The target is a type II toxin-antitoxin system RelE/ParE family toxin from Methanomicrobiales.

Target sequence: MTFRLMVDKRALGFLNSLEAKDQRIIKEKLKILQENPYPGSDGDKEKLHTNKKRESYRLHVARSFTVIYNINPDDNLVFITHIMSIEKAHRRYGRI

Starting minibinder, 81 residues: QNRIKNLAVVIGKSPEELLKFIKENKEEYKKILGEMGKEYLSFVIGFYELTKEQTDEFIKKIAEIVGIDEEYLKKLVKLIQ

Predicted structure:
Amino acid sequence: MTFRLMVDKRALGFLNSLEAKDQRIIKEKLKILQENPYPGSDGDKEKLHTNKKRESYRLHVARSFTVIYNINPDDNLVFITHIMSIEKAHRRYGRI
Amino acid sequence: QNRIKNLAVVIGKSPEELLKFIKENKEEYKKILGEMGKEYLSFVIGFYELTKEQTDEFIKKIAEIVGIDEEYLKKLVKLIQ
Repeated sequence: MTFRLMVDKRALGFLNSLEAKDQRIIKEKLKILQENPYPGSDGDKEKLHTNKKRESYRLHVARSFTVIYNINPDDNLVFITHIMSIEKAHRRYGRI
Repeated sequence: QNRIKNLAVVIGKSPEELLKFIKENKEEYKKILGEMGKEYLSFVIGFYELTKEQTDEFIKKIAEIVGIDEEYLKKLVKLIQ
């Protein structure tokens, strides 16, 4: 089972602003979402609790970045809405 | 289609799957390549880990599909490298 990834333009812009090493690390981690975007035993993905009806998830990357995404299971799509530093993610979504 | 306005897209695990999607969405991808082509190509090249030769083949195919000048895409790739 594989998922297609769609990346928000602003998230793509942030990714491209990073050093090449960080870009590679994030891109490698995004491949995990193509295989299985749902949280499991690995502990790097978790469901976010929001006031909205839409389910949001986060993927932790190298203790430095957080990827925020939604899943459309009917179309096997993962929508990457944000990529940000872990510091900013803590302010916006709380700890982890 | 409305979501493409704000998204750059990587589809499937292979460049071939991506090319099929681009072919089905030519106008959207012509816009993406014109507005943020460097960012898009940088992401795709790194995501699929394309070699220089594979990159040259990939952008040639995109140019043919979308109707964009191959030399324009080559210039964008040079800015990445």

Every structure and every change in binding described here is a computer prediction, with nothing measured in the lab.

## Mutant 1: G12L

The binder's Gly12 sits in a loop just after its strand, where its backbone hydrogen-bonds to the target's Gln34. The G12L variant is predicted to gain a great deal of affinity, and it becomes the parent sequence for the next substitution.

The new leucine gives up that bond and rests against target Arg4. Binder Leu7 leaves target Met6, Val7 and Asp8, and both it and binder Asn6 form backbone hydrogen bonds with target Lys9, while binder Ile4 picks up target Met6. The benefit may owe as much to this wider rearrangement as to leucine's own contact.

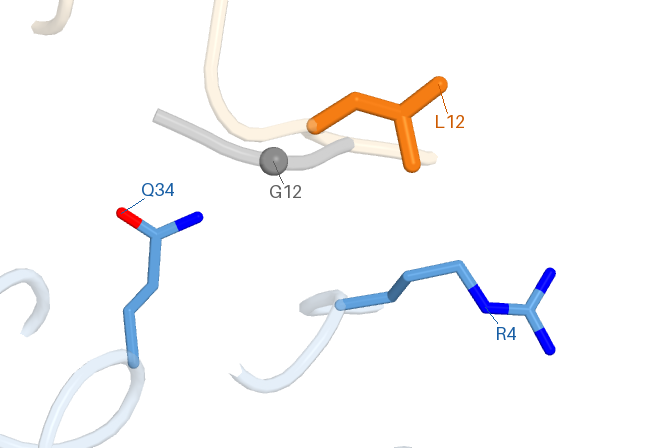
G12L beside target Arg4 and Gln34, with the old residue in gray, the new one in orange and target residues in blue. Only one of the repeated predictions is pictured each time, with dashes for its possible hydrogen bonds; some don't hold up in repeat predictions, and the text doesn't count them.

## Mutant 2: F43L

Phe43, on the binder's third helix, lies against target Val7, Leu12, Leu15, Lys27 and Leu30. Judged against the parent sequence, the F43L variant's predicted hold on the target is firmer, so it is carried forward.

Leucine keeps only target Leu12 and Lys27, while binder Glu39 gains contact with target Leu12. Perhaps a smaller hydrophobic side chain lets the helix settle more comfortably on this greasy patch.

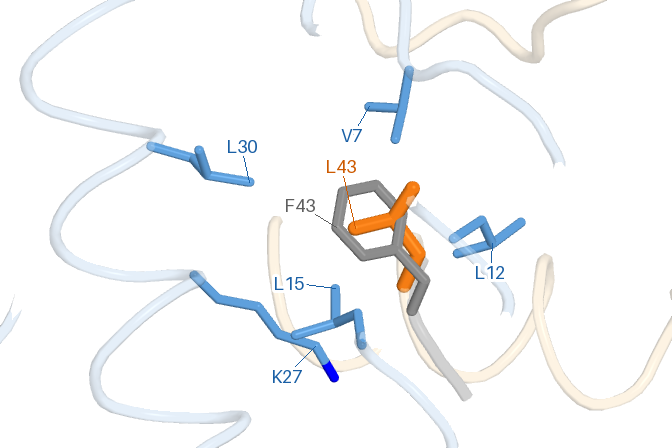
F43L among target Val7, Leu12, Leu15, Lys27 and Leu30.

## Mutant 3: V9K

In the binder's strand, Val9 pairs backbone to backbone with target Val7 and touches target Lys9 and Leu12. When V9K is modeled, the complex is strongly destabilized.

The mutant cannot be placed reliably on the target. A likely problem is that lysine replaces a compact, strand-friendly side chain with a positive charge beside target Lys9.

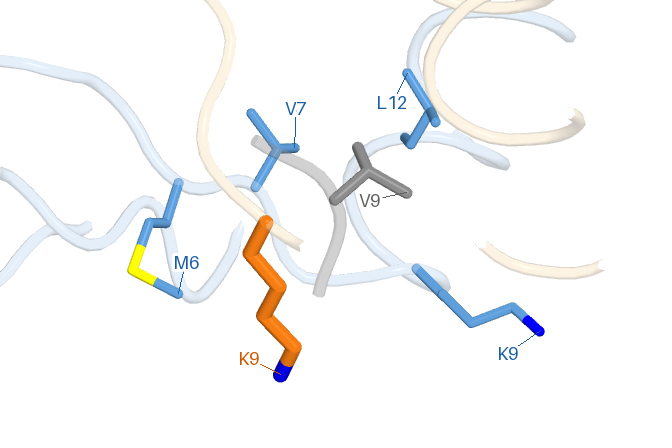
V9K with target Met6, Val7, Lys9 and Leu12.

## Mutant 4: K5E

Lys5, in the binder's first helix, only grazes target Met6. The thing to know about K5E is that it leaves the predicted interaction about where it was, and the parent sequence stays.

Glutamate makes fuller contact with target Met6 but finds no charged partner, which may be why reversing the charge matters so little.

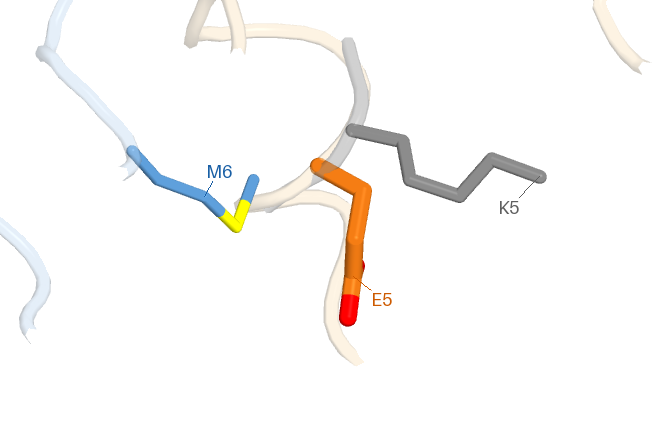
K5E next to target Met6.

## Mutant 5: I4L/V9I

Ile4 in the binder's first helix touches target Met6 and Phe79, while binder Val9 pairs with target Val7 and leans on Lys9 and Leu12 there. Honestly, the I4L/V9I mutant looks like a big step backward in the prediction.

Leu4 makes no lasting contact with the target. Binder Ile9 keeps the backbone pairing but loses the packing, and binder Glu39 loses its hydrogen bond to target Asn16. Both substitutions remain hydrophobic, so shape seems to matter, though neither can be blamed alone.

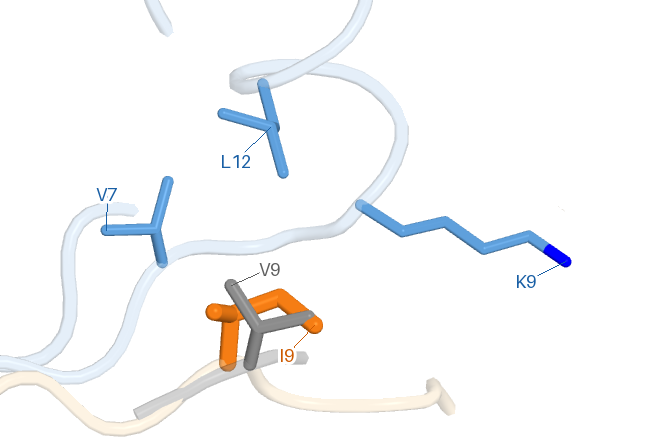
V9I with target Val7, Lys9 and Leu12.

## Mutant 6: E39R/G46T

On the binder's third helix, Glu39 touches target Leu12 and Asn16, with a backbone hydrogen bond to the latter, and Gly46 just brushes target Lys27. The E39R/G46T variant is predicted to lose much of its affinity.

No dependable binding arrangement emerges. Arginine brings positive charge toward a lysine-rich face and threonine adds bulk where there was none, so either could be responsible.

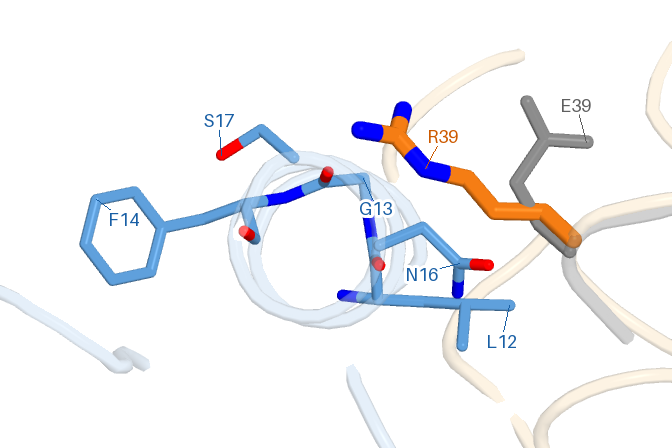
E39R overlaid on the parent's pose, with target Leu12, Gly13, Phe14, Asn16 and Ser17.

## Mutant 7: L12E/L43W

The binder's Leu12 rests on target Arg4, and its Leu43 on target Leu12 and Lys27. Compared with the parent sequence, the L12E/L43W variant's modeled hold is far looser.

Binder Glu12 forms a salt bridge with target Arg4, and Trp43 spreads over target Val7, Leu12, Leu15, Lys27 and Leu30. However, binder Val9 and Glu39 lose target Leu12, and binder Phe47 loses target Leu30. The bulky tryptophan may prop its neighbors away, although its effect cannot be separated from the glutamate's.

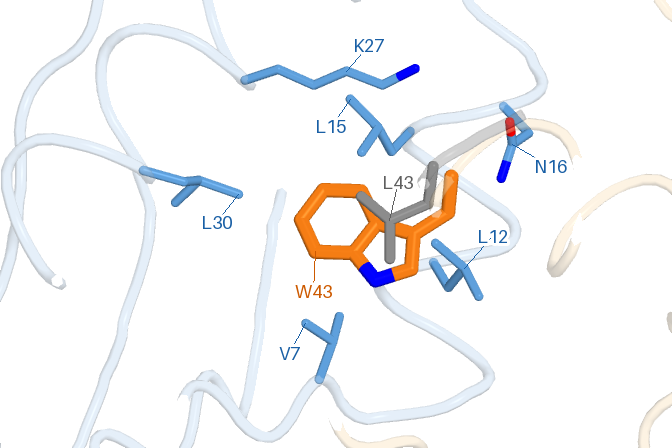
L43W among target Val7, Leu12, Leu15, Asn16, Lys27 and Leu30.

## Mutant 8: I11K

The binder's Ile11 continues the strand pairing through a backbone hydrogen bond with target Leu5. Modeling I11K gives a much less stable complex.

Where the binder sits becomes uncertain. Lysine has the same backbone groups, so the loss probably reflects isoleucine's preference for strands and its hydrophobic match to target Leu5.

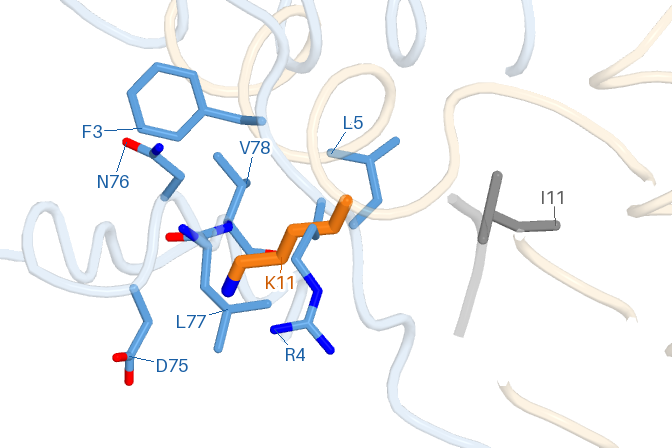
I11K overlaid on the parent's pose, near target Phe3, Arg4, Leu5 and Asp75 through Val78.

## Mutant 9: N6V/L12F

Asn6 in the binder's first helix makes a backbone hydrogen bond to target Lys9, and binder Leu12 touches target Arg4. The thing to know about N6V/L12F is that it greatly weakens the predicted interaction.

There is no trustworthy structure to inspect. Valine might disfavor the local backbone shape, or phenylalanine might crowd the loop, but the pair leaves the cause open.

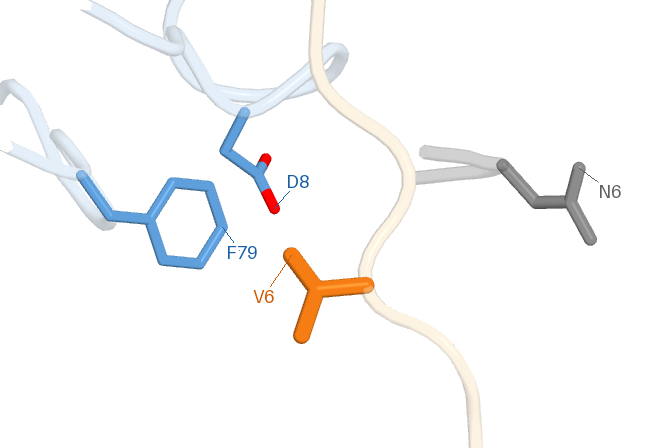
N6V overlaid on the parent's pose, with target Asp8 and Phe79.

## Mutant 10: E28R

Glu28, on the binder's third helix, forms a salt bridge with target Lys9. As modeled, the E28R mutant looks like a step backward.

Arginine only skims target Met6, the salt bridge is gone, and binder Val9 loses its contact with target Lys9. The acid may have helped hold that lysine against the binder's strand.

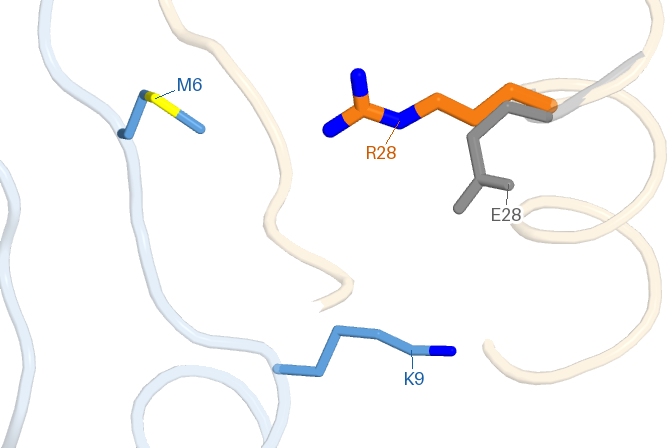
E28R with target Met6 and Lys9.

## Mutant 11: L43V

The binder's Leu43 reaches from the third helix to target Leu12 and Lys27. The L43V variant is expected to lose affinity sharply.

The prediction settles on no clear placement. Valine is probably too short for this patch, and its branching suits helices poorly. Since leucine also beats phenylalanine, an intermediate size appears to fit best.

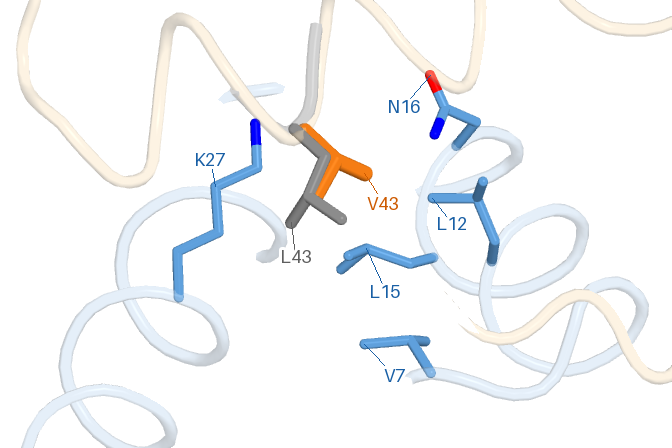
L43V overlaid on the parent's pose, with target Val7, Leu12, Leu15, Asn16 and Lys27.

## Mutant 12: L7I

Leu7, at the end of the binder's first helix, bonds backbone to backbone with target Lys9. Judged against the parent sequence, the L7I variant's computed hold is neither firmer nor looser, and leucine stays.

Isoleucine preserves that bond, as might be expected of a contact made by the main chain. Binder Glu39 loses its hydrogen bond to target Asn16 at no evident cost.

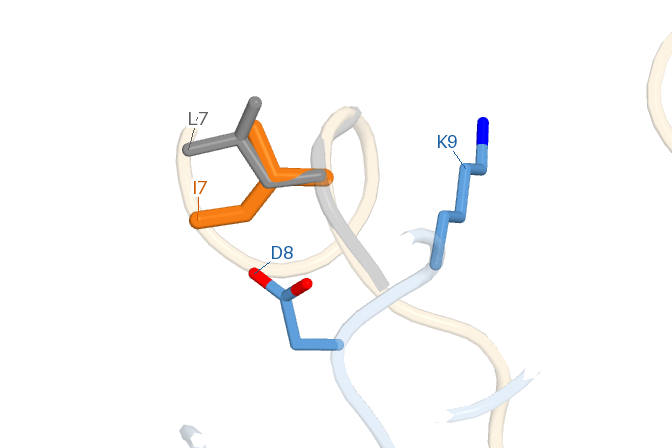
L7I beside target Asp8 and Lys9.

## Mutant 13: I11W

Back in the binder's strand, Ile11 pairs with the backbone of target Leu5. When I11W is modeled, the complex is severely destabilized.

The mutant has no well-defined position on the target. With lysine and tryptophan both faring badly, this site seems to need a side chain that is compact as well as hydrophobic.

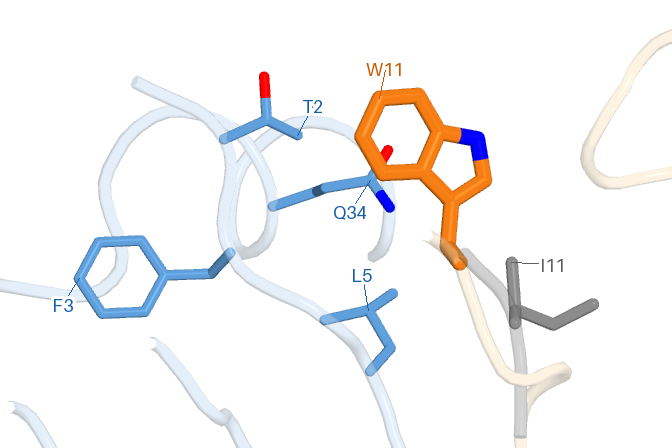
I11W overlaid on the parent's pose, with target Thr2, Phe3, Leu5 and Gln34.

## Mutant 14: E39L

The binder's Glu39 lies against target Leu12 and Asn16 and has a backbone hydrogen bond to that asparagine. The main point about E39L is that it weakens the predicted interaction drastically.

The new contacts cannot be read with confidence. Leucine might seem a natural partner for target Leu12, but this partly polar spot may prefer glutamate's charged tip.

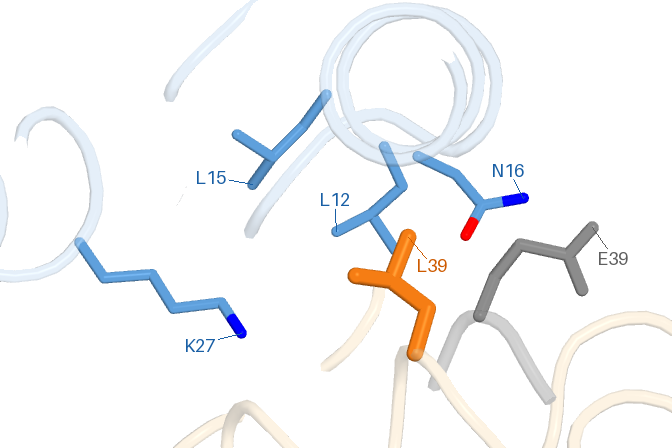
E39L with target Leu12, Leu15, Asn16 and Lys27.

## Mutant 15: E39I

Here isoleucine replaces the same binder glutamate beside target Leu12 and Asn16. Honestly, the E39I mutant looks like a predicted setback, though a milder one than E39L.

Isoleucine keeps both neighbors and adds target Leu15 and Gln23. Elsewhere, binder Lys5 gains a backbone hydrogen bond to target Lys9, but binder Leu7 and Val9 lose their respective bond and packing with it, and binder Lys13 leaves target Thr2. The extra local contact seems to come at the expense of the fit around the strand.

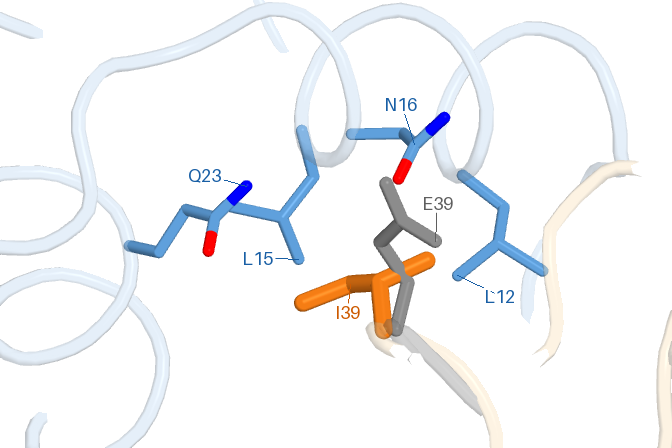
E39I with the parent overlaid on the mutant's pose, near target Leu12, Leu15, Asn16 and Gln23.

## Mutant 16: E39K

This substitution reverses the charge of binder Glu39, next to target Leu12 and Asn16. The E39K variant suffers a large loss of predicted affinity.

Lysine still touches both residues but lacks the hydrogen bond. L7I lost that bond harmlessly, so the contacts alone do not explain the drop. Every replacement tried here removes a negative charge, which suggests that the charge matters near the target's lysines.

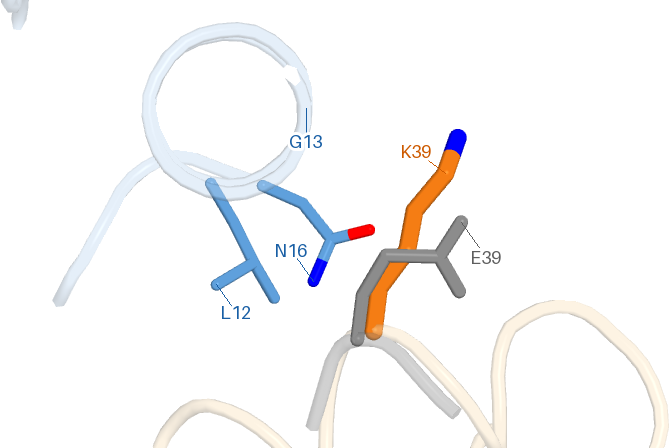
E39K with target Leu12, Gly13 and Asn16.

## Mutant 17: K13P/F47M

The binder's loop residue Lys13 touches target Thr2. Its Phe47, on the third helix, contacts target Leu5, Leu30, Lys31 and Gln34, with a backbone hydrogen bond to that lysine. Against the parent sequence, the K13P/F47M variant's predicted hold is firmer, and both substitutions are kept.

Binder Pro13 stays on target Thr2, and Met47 lies along target Lys27, Leu30 and Lys31 without the hydrogen bond. Binder Ile11 now nestles against target Leu5, while binder Glu39 loses its bond to target Asn16. Proline may stiffen the loop and flexible methionine may make room for the strand, but neither is tested alone.

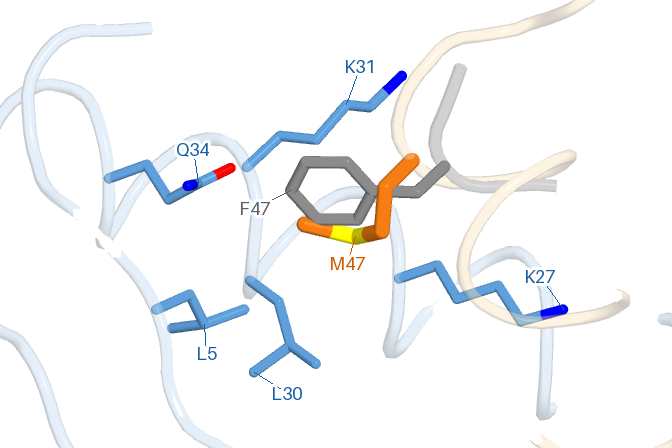
F47M among target Leu5, Lys27, Leu30, Lys31 and Gln34.

## Mutant 18: N6W

The binder's Asn6 meets target Lys9 through a backbone hydrogen bond. When N6W is modeled, the complex is essentially unaffected, and the substitution is not adopted.

Tryptophan keeps the same bond and adds no contact, so its large ring probably points away from the target.

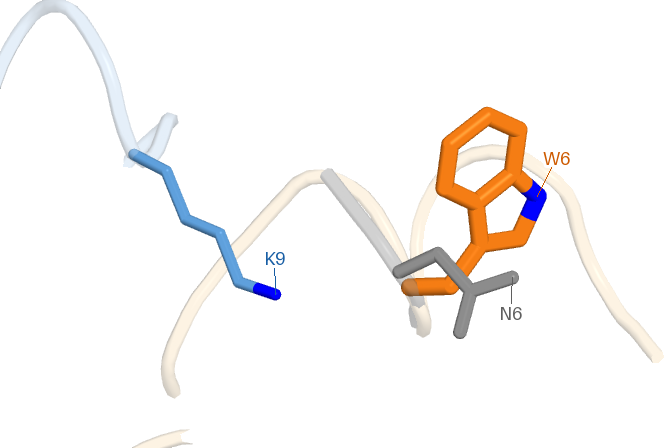
N6W beside target Lys9.

## What this target wants

The best design carries G12L/K13P/F43L/F47M and is predicted to bind far better than the starting sequence, with a confidently modeled interface.

Final sequence: QNRIKNLAVVILPSPEELLKFIKENKEEYKKILGEMGKEYLSLVIGMYELTKEQTDEFIKKIAEIVGIDEEYLKKLVKLIQ

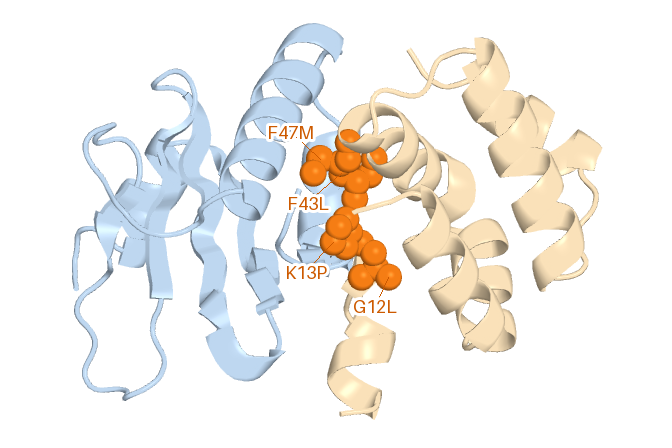
The final complex, with the target in pale blue, the binder in pale orange and the side chains that differ from the start as orange spheres.

The predictions favor a binder strand that pairs with the backbone of target Leu5 and Val7, using compact, branched hydrophobic residues: Val9 and Ile11. On either side, binder Ile4 covers target Met6, and binder Leu12 and Pro13 meet target Arg4 and Thr2. Binder positions 5, 6 and 7 look more forgiving, each accepting the single substitution tried there.

On the binder's third helix, the predictions favor medium-sized hydrophobic side chains, with Leu43 over target Val7 and Leu12, and Met47, tested only alongside Pro13, against target Lys27, Leu30 and Lys31. They also favor keeping glutamate at binder positions 28 and 39.

The binder changes to avoid, by these predictions, are lysine at 9 or 11, tryptophan at 11, valine or an aromatic ring in place of Leu43, arginine at 28, and hydrophobic or positive residues at 39. A side chain that touches more of the target can still lower predicted affinity, so check what happens to the rest of the interface.